# A helical minibinder against hepatocyte nuclear factor 1-beta

The starting design was a 92-residue helical minibinder that lay with its first two helices against a helix and a neighboring loop of the target, hepatocyte nuclear factor 1-beta. All structures here were modeled, so every effect on binding is a prediction rather than a measurement.

Target sequence: GSSGSSGRNRFKWGPASQQILYQAYDRQKNPSKEEREALVEECNRAECLQRGVSPSKAHGLGSNLVTEVRVYNWFANRRKEEAFRQKLAMDAYSSNSGPSSG

Starting design: SERALRRRLLRLWFRYRRLFDRLEEEDDEGDEAFDEFMDEMGEEIDRFYDEFADAEDEAESESERIRVLRRFARRLIRFIRRLIRLLRRVRQ

Binder L9, L10, W13, F48, Y49 and F52 gathered around target F84 and L88. Acidic binder residues faced target R8, R10, K80 and K87, while binder R6 and R17 paired with target D91 and E81. Each step changed the binder and was compared with the running best, initially this design.

## The charged rim

Step 1, E24→A + D46→G, replaced acids that formed salt bridges with target R10 and K80, respectively. The calculation disfavored it. A24 only grazed target Q18, and G46 target N77. Lost charge pairing may have contributed, as may glycine's tendency to loosen a helix.

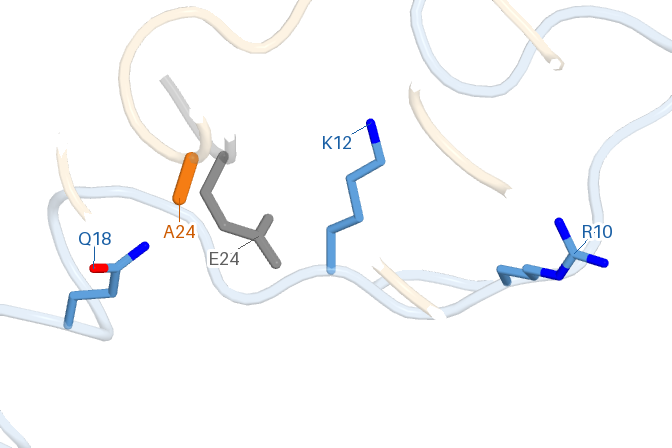
E24→A beside target R10, K12 and Q18, with the old side chain gray, the new one orange and target residues blue. These views use one predicted model apiece and draw its polar contacts as dashes; the text follows the consensus of the predictions, so the two can differ.

Step 2 was E29→D + E56→Q. Binder E29 sat in a loop without steady target contact, while E56 lay against target K87 in a salt bridge. The pair was predicted to be harmless but was not kept. Neither new residue engaged the target, so that bridge seemed dispensable, perhaps because binder D57 also paired with target K87.

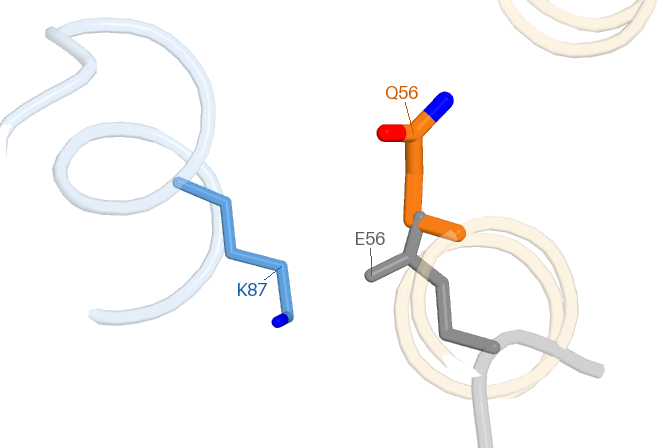
E56→Q with target K87.

In step 3, R6→Y + R17→N removed two arginines from helix 1. R6 had rested on target L88 and paired with target D91, and R17 had paired with target E81. Computed binding went down sharply. The model no longer placed the binder reliably, so blame could not be assigned, although neither replacement could form a salt bridge.

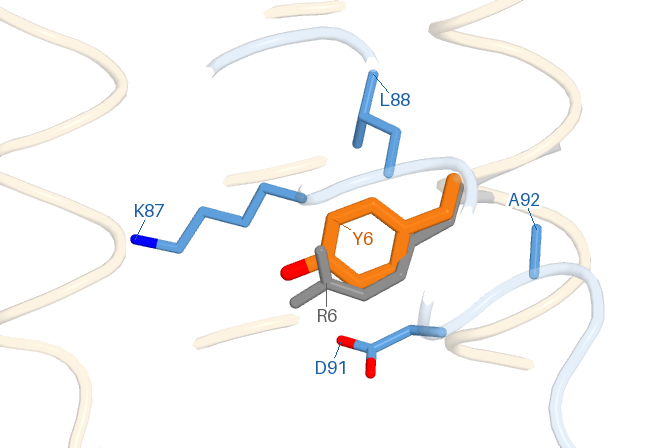
R6→Y, laid onto the earlier design's pose, near target K87, L88, D91 and A92.

## Around target F84 and the R10 loop

Step 4, F52→V, shrank a helix 2 side chain that sat against target F84 and L88. This was predicted to be harmful. V52 made no lasting target contact, probably because valine was too short to reach that hydrophobic surface.

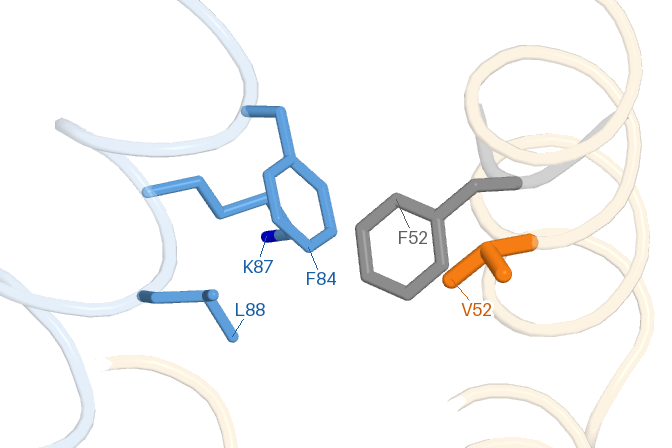
F52→V with target F84, K87 and L88.

Step 5, G42→E, put an acid at a helix 2 position that had no steady target contact. Computed binding went up, and the variant became the running best. E42 formed a salt bridge with target R10, an arginine that binder E24 and D39 had engaged from the start. Replacing glycine may also have steadied the helix.

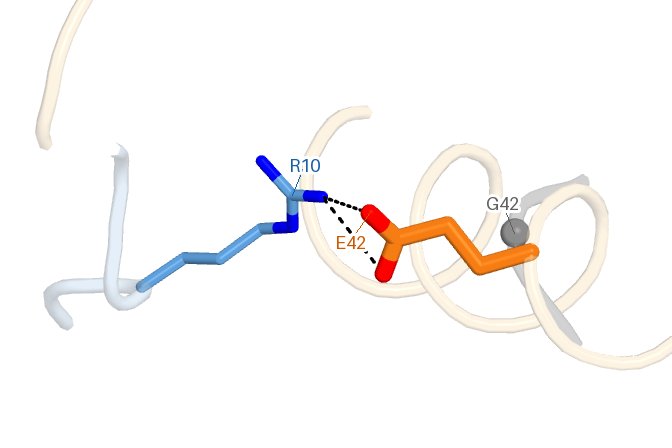
G42→E with target R10.

Step 6 tried E25→D on a binder residue that just brushed target K12. Computed binding stayed level, and E25 remained. The shorter acid lost that contact, which had apparently mattered little.

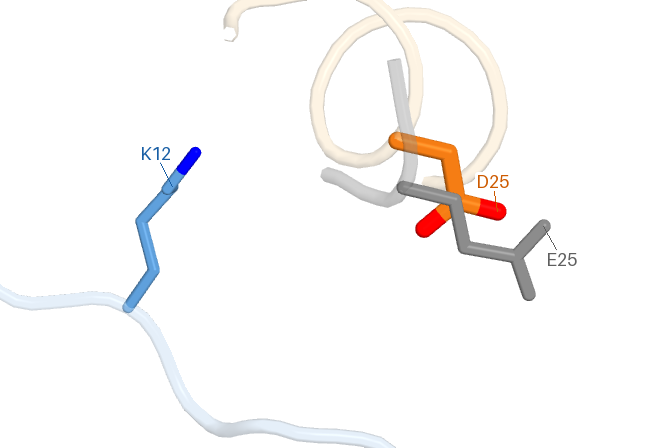
E25→D with target K12.

Step 7 combined R3→M + F52→P. Binder R3 had grazed target A92, while F52 leaned on target F84, K87 and L88. The pair was predicted to be severely damaging, and no dependable pose emerged. Proline was the likelier cause, since it removed the ring and could disrupt helix 2, but R3→M was never tested alone.

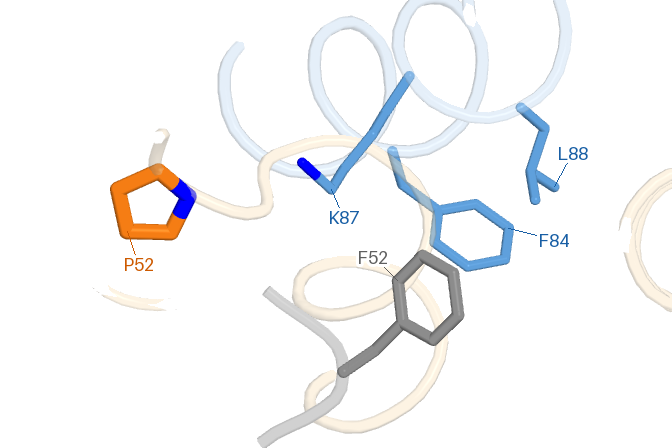
F52→P, laid onto the earlier design's pose, with target F84, K87 and L88.

## Along the target helix, from E81 to D91

Step 8, R17→K + E56→F, altered the salt-bridge partner of target E81 and a residue lying against target K87. The calculation favored it, and both changes joined the running best. K17 kept the bridge, while F56 touched target K87 only lightly. These contacts did not explain the gain or reveal which change supplied it.

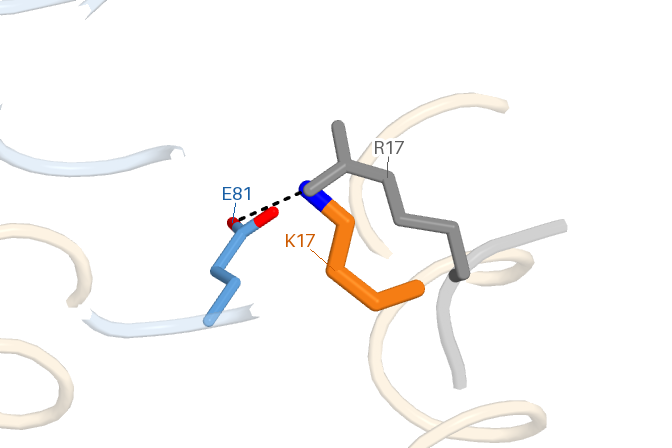
R17→K with target E81.

Step 9 revisited both positions with K17→R + F56→M, replacing the lysine paired with target E81 and the ring grazing target K87. Computed binding went down, although M56 settled against target K87 and binder R6 gained a hydrogen bond to that residue's backbone. R17 still paired with target E81 but also approached target R78. Repulsion there might have favored lysine, though position 56 could equally have been responsible.

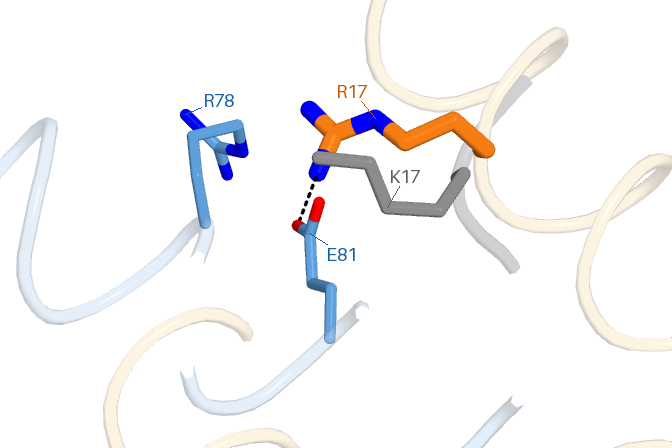
K17→R with target R78 and E81.

Step 10 was R6→Y + L10→F. Binder R6 had lain on target L88 and hydrogen-bonded to its backbone, and L10 had contacted target R85 and L88. The pair was predicted to be tolerated and was not adopted. Both rings rested on target L88, and Y6 also reached target D91. This cast suspicion on R17→N in step 3, although the surrounding sequence now differed.

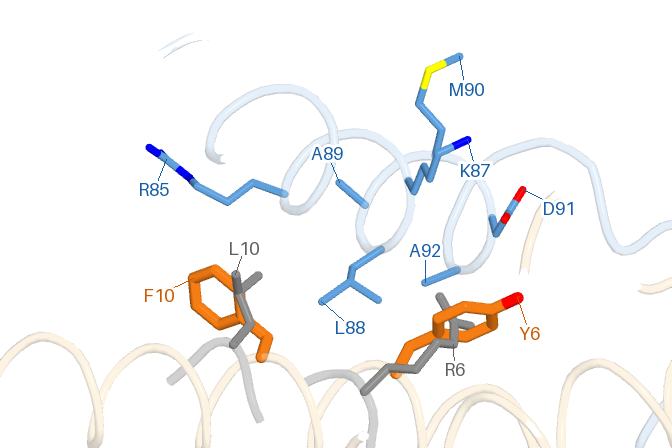
R6→Y + L10→F near target R85, L88 and D91.

In step 11, F52→Y + D57→M changed the ring covering target F84, K87 and L88 and the acid paired with target K87. This was disfavored by the calculation. Y52 retained only target F84, M57 had no steady partner, and binder R3 lost a salt bridge to target D91. Either a polar hydroxyl at a hydrophobic surface or the missing charge could have been costly.

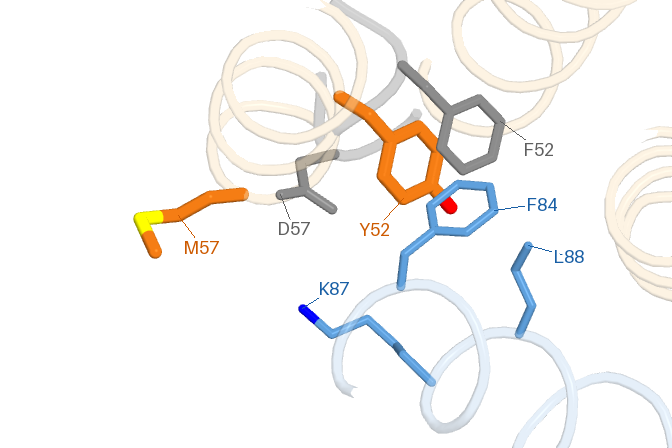
F52→Y + D57→M with target F84, K87 and L88.

Step 12, L10→P + E25→Q, replaced the leucine against target R85 and L88 and an acid then without steady contact. The prediction was neutral, and the running best stood. P10 still met target L88, Q25 stayed unengaged, and binder R6 gained a hydrogen bond to the backbone of target K87. Proline usually strains a helix, so this tolerance deserved caution.

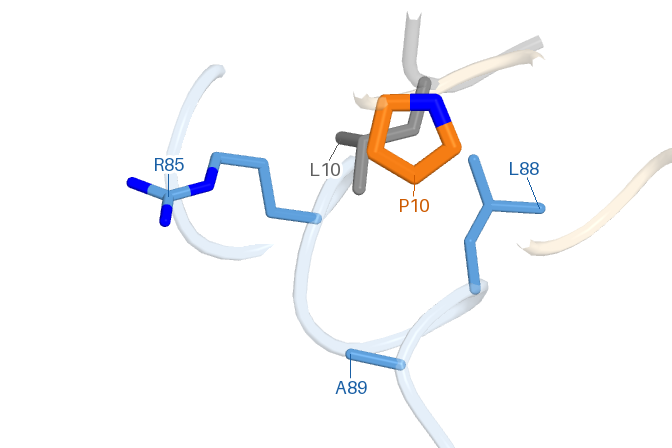
L10→P with target R85, L88 and A89.

## The binder's body and its acidic face

Step 13, I45→L + L86→M, changed residues in binder helices 2 and 3, neither in steady contact with the target. It was predicted to be advantageous, and both changes were carried forward. The new residues made no steady contact either. Better packing within the binder was a possible reason, but the interface offered no explanation.

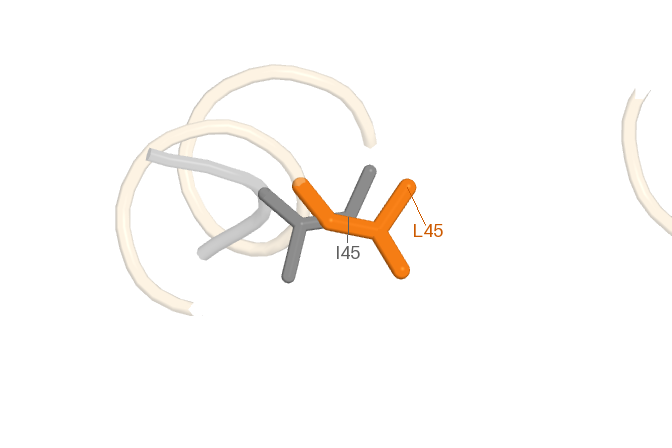
I45→L, with no target residue close enough to be drawn.

Step 14 lengthened an acid lying against target R10 with D35→E. Computed binding held steady, and D35 stayed. E35 touched target N9 as well as R10, and binder D27 gained a salt bridge with target K12. Such contacts along a flexible loop may have been worth little.

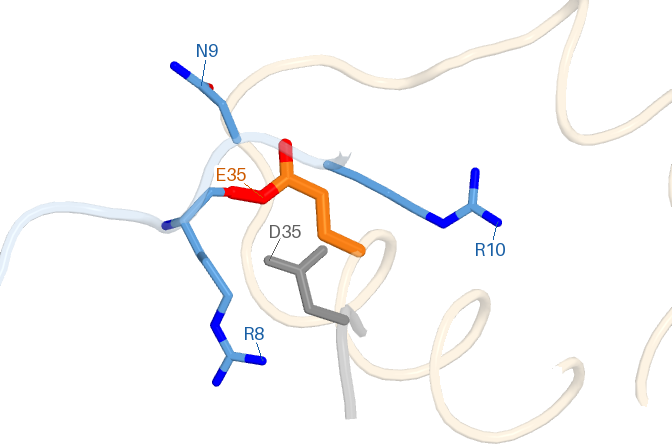
D35→E with target R8, N9 and R10.

Step 15, K17→D + M38→D, put acids in place of the partner of target E81 and a methionine resting on target R10. The pair was predicted to be harmful. D17 now faced target E81 with a like charge, and D38 lost contact. Repulsion and lost packing were both plausible causes.

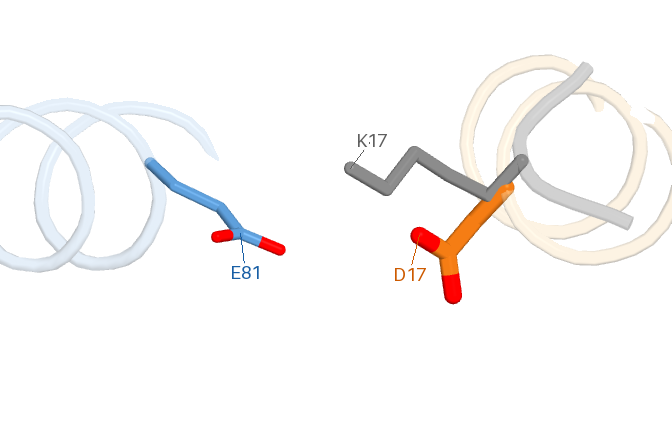
K17→D with target E81.

Step 16 tested E25→Q alone, where the binder's acid lightly touched target K12. The calculation was indifferent, and the change was dropped. Q25 made no steady contact, again suggesting that this position contributed little.

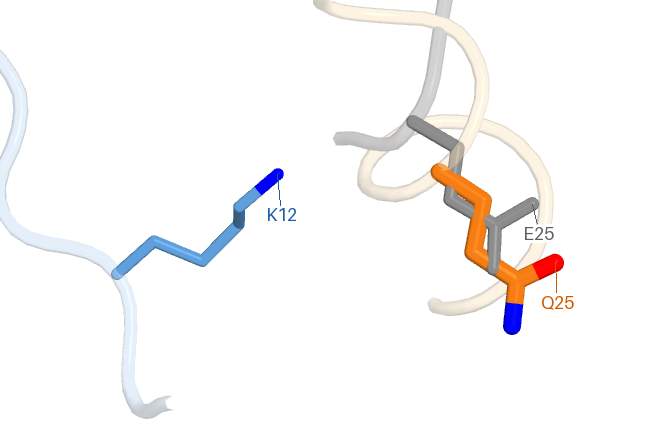
E25→Q with target K12.

Step 17, D28→P + D46→E, changed a binder loop residue without steady contact and an acid paired with target K80. It was predicted to be harmless but was not kept. P28 stayed unengaged, and E46 merely brushed target N77 and K80. Binder D50 gained packing on target K80 and D27 paired with target K12, perhaps offsetting the lost bridge and lost contacts from binder L10 to target R85 and binder E24 to target K12.

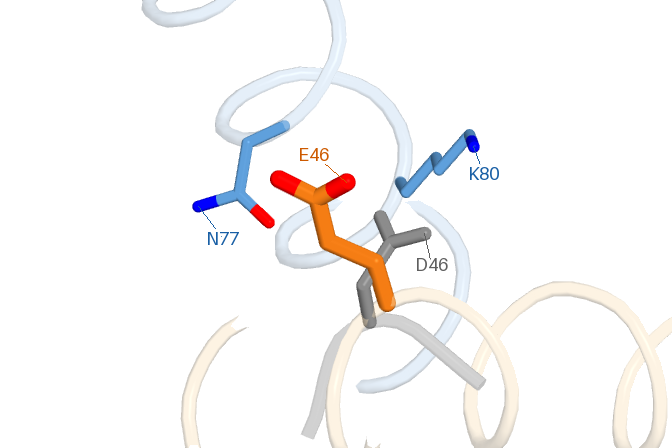
D46→E with target N77 and K80.

## What this target wants from a binder

The overall best came from step 13 and carried R17→K + G42→E + I45→L + E56→F + L86→M. Its interface was modeled with confidence, and its computed binding was far above that of the start.

Final design: SERALRRRLLRLWFRYKRLFDRLEEEDDEGDEAFDEFMDEMEEELDRFYDEFADAFDEAESESERIRVLRRFARRLIRFIRRLIRMLRRVRQ

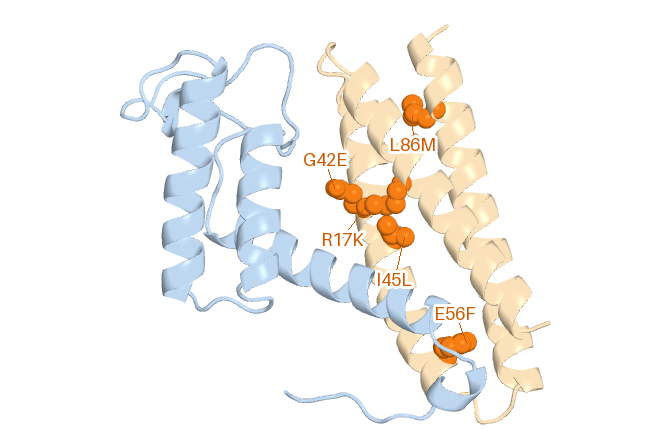
The final complex, with the target pale blue, the binder pale orange and side chains that differ from the start as orange spheres.

The predictions favored a hydrophobic center over target F84 and L88, with phenylalanine at binder position 52. Binder L9, W13, F48 and Y49 also lined this center, though they were never varied. Around it, the favored design matched the target's charges: lysine at binder position 17 for target E81, and acids at 24, 39 and 42 for target R10, at 46 and 50 for target K80, and at 57 for target K87. Of these charges, only E42 earned its credit alone. F56, L45 and M86 were favored only within paired changes, while binder positions 6, 10, 25 and 35 accepted some variation.

The predictions argued against shrinking binder F52 and, less certainly because the changes came in pairs, against proline or tyrosine there, losing the positive charge opposite target E81, or stripping the acids that faced the target's basic residues.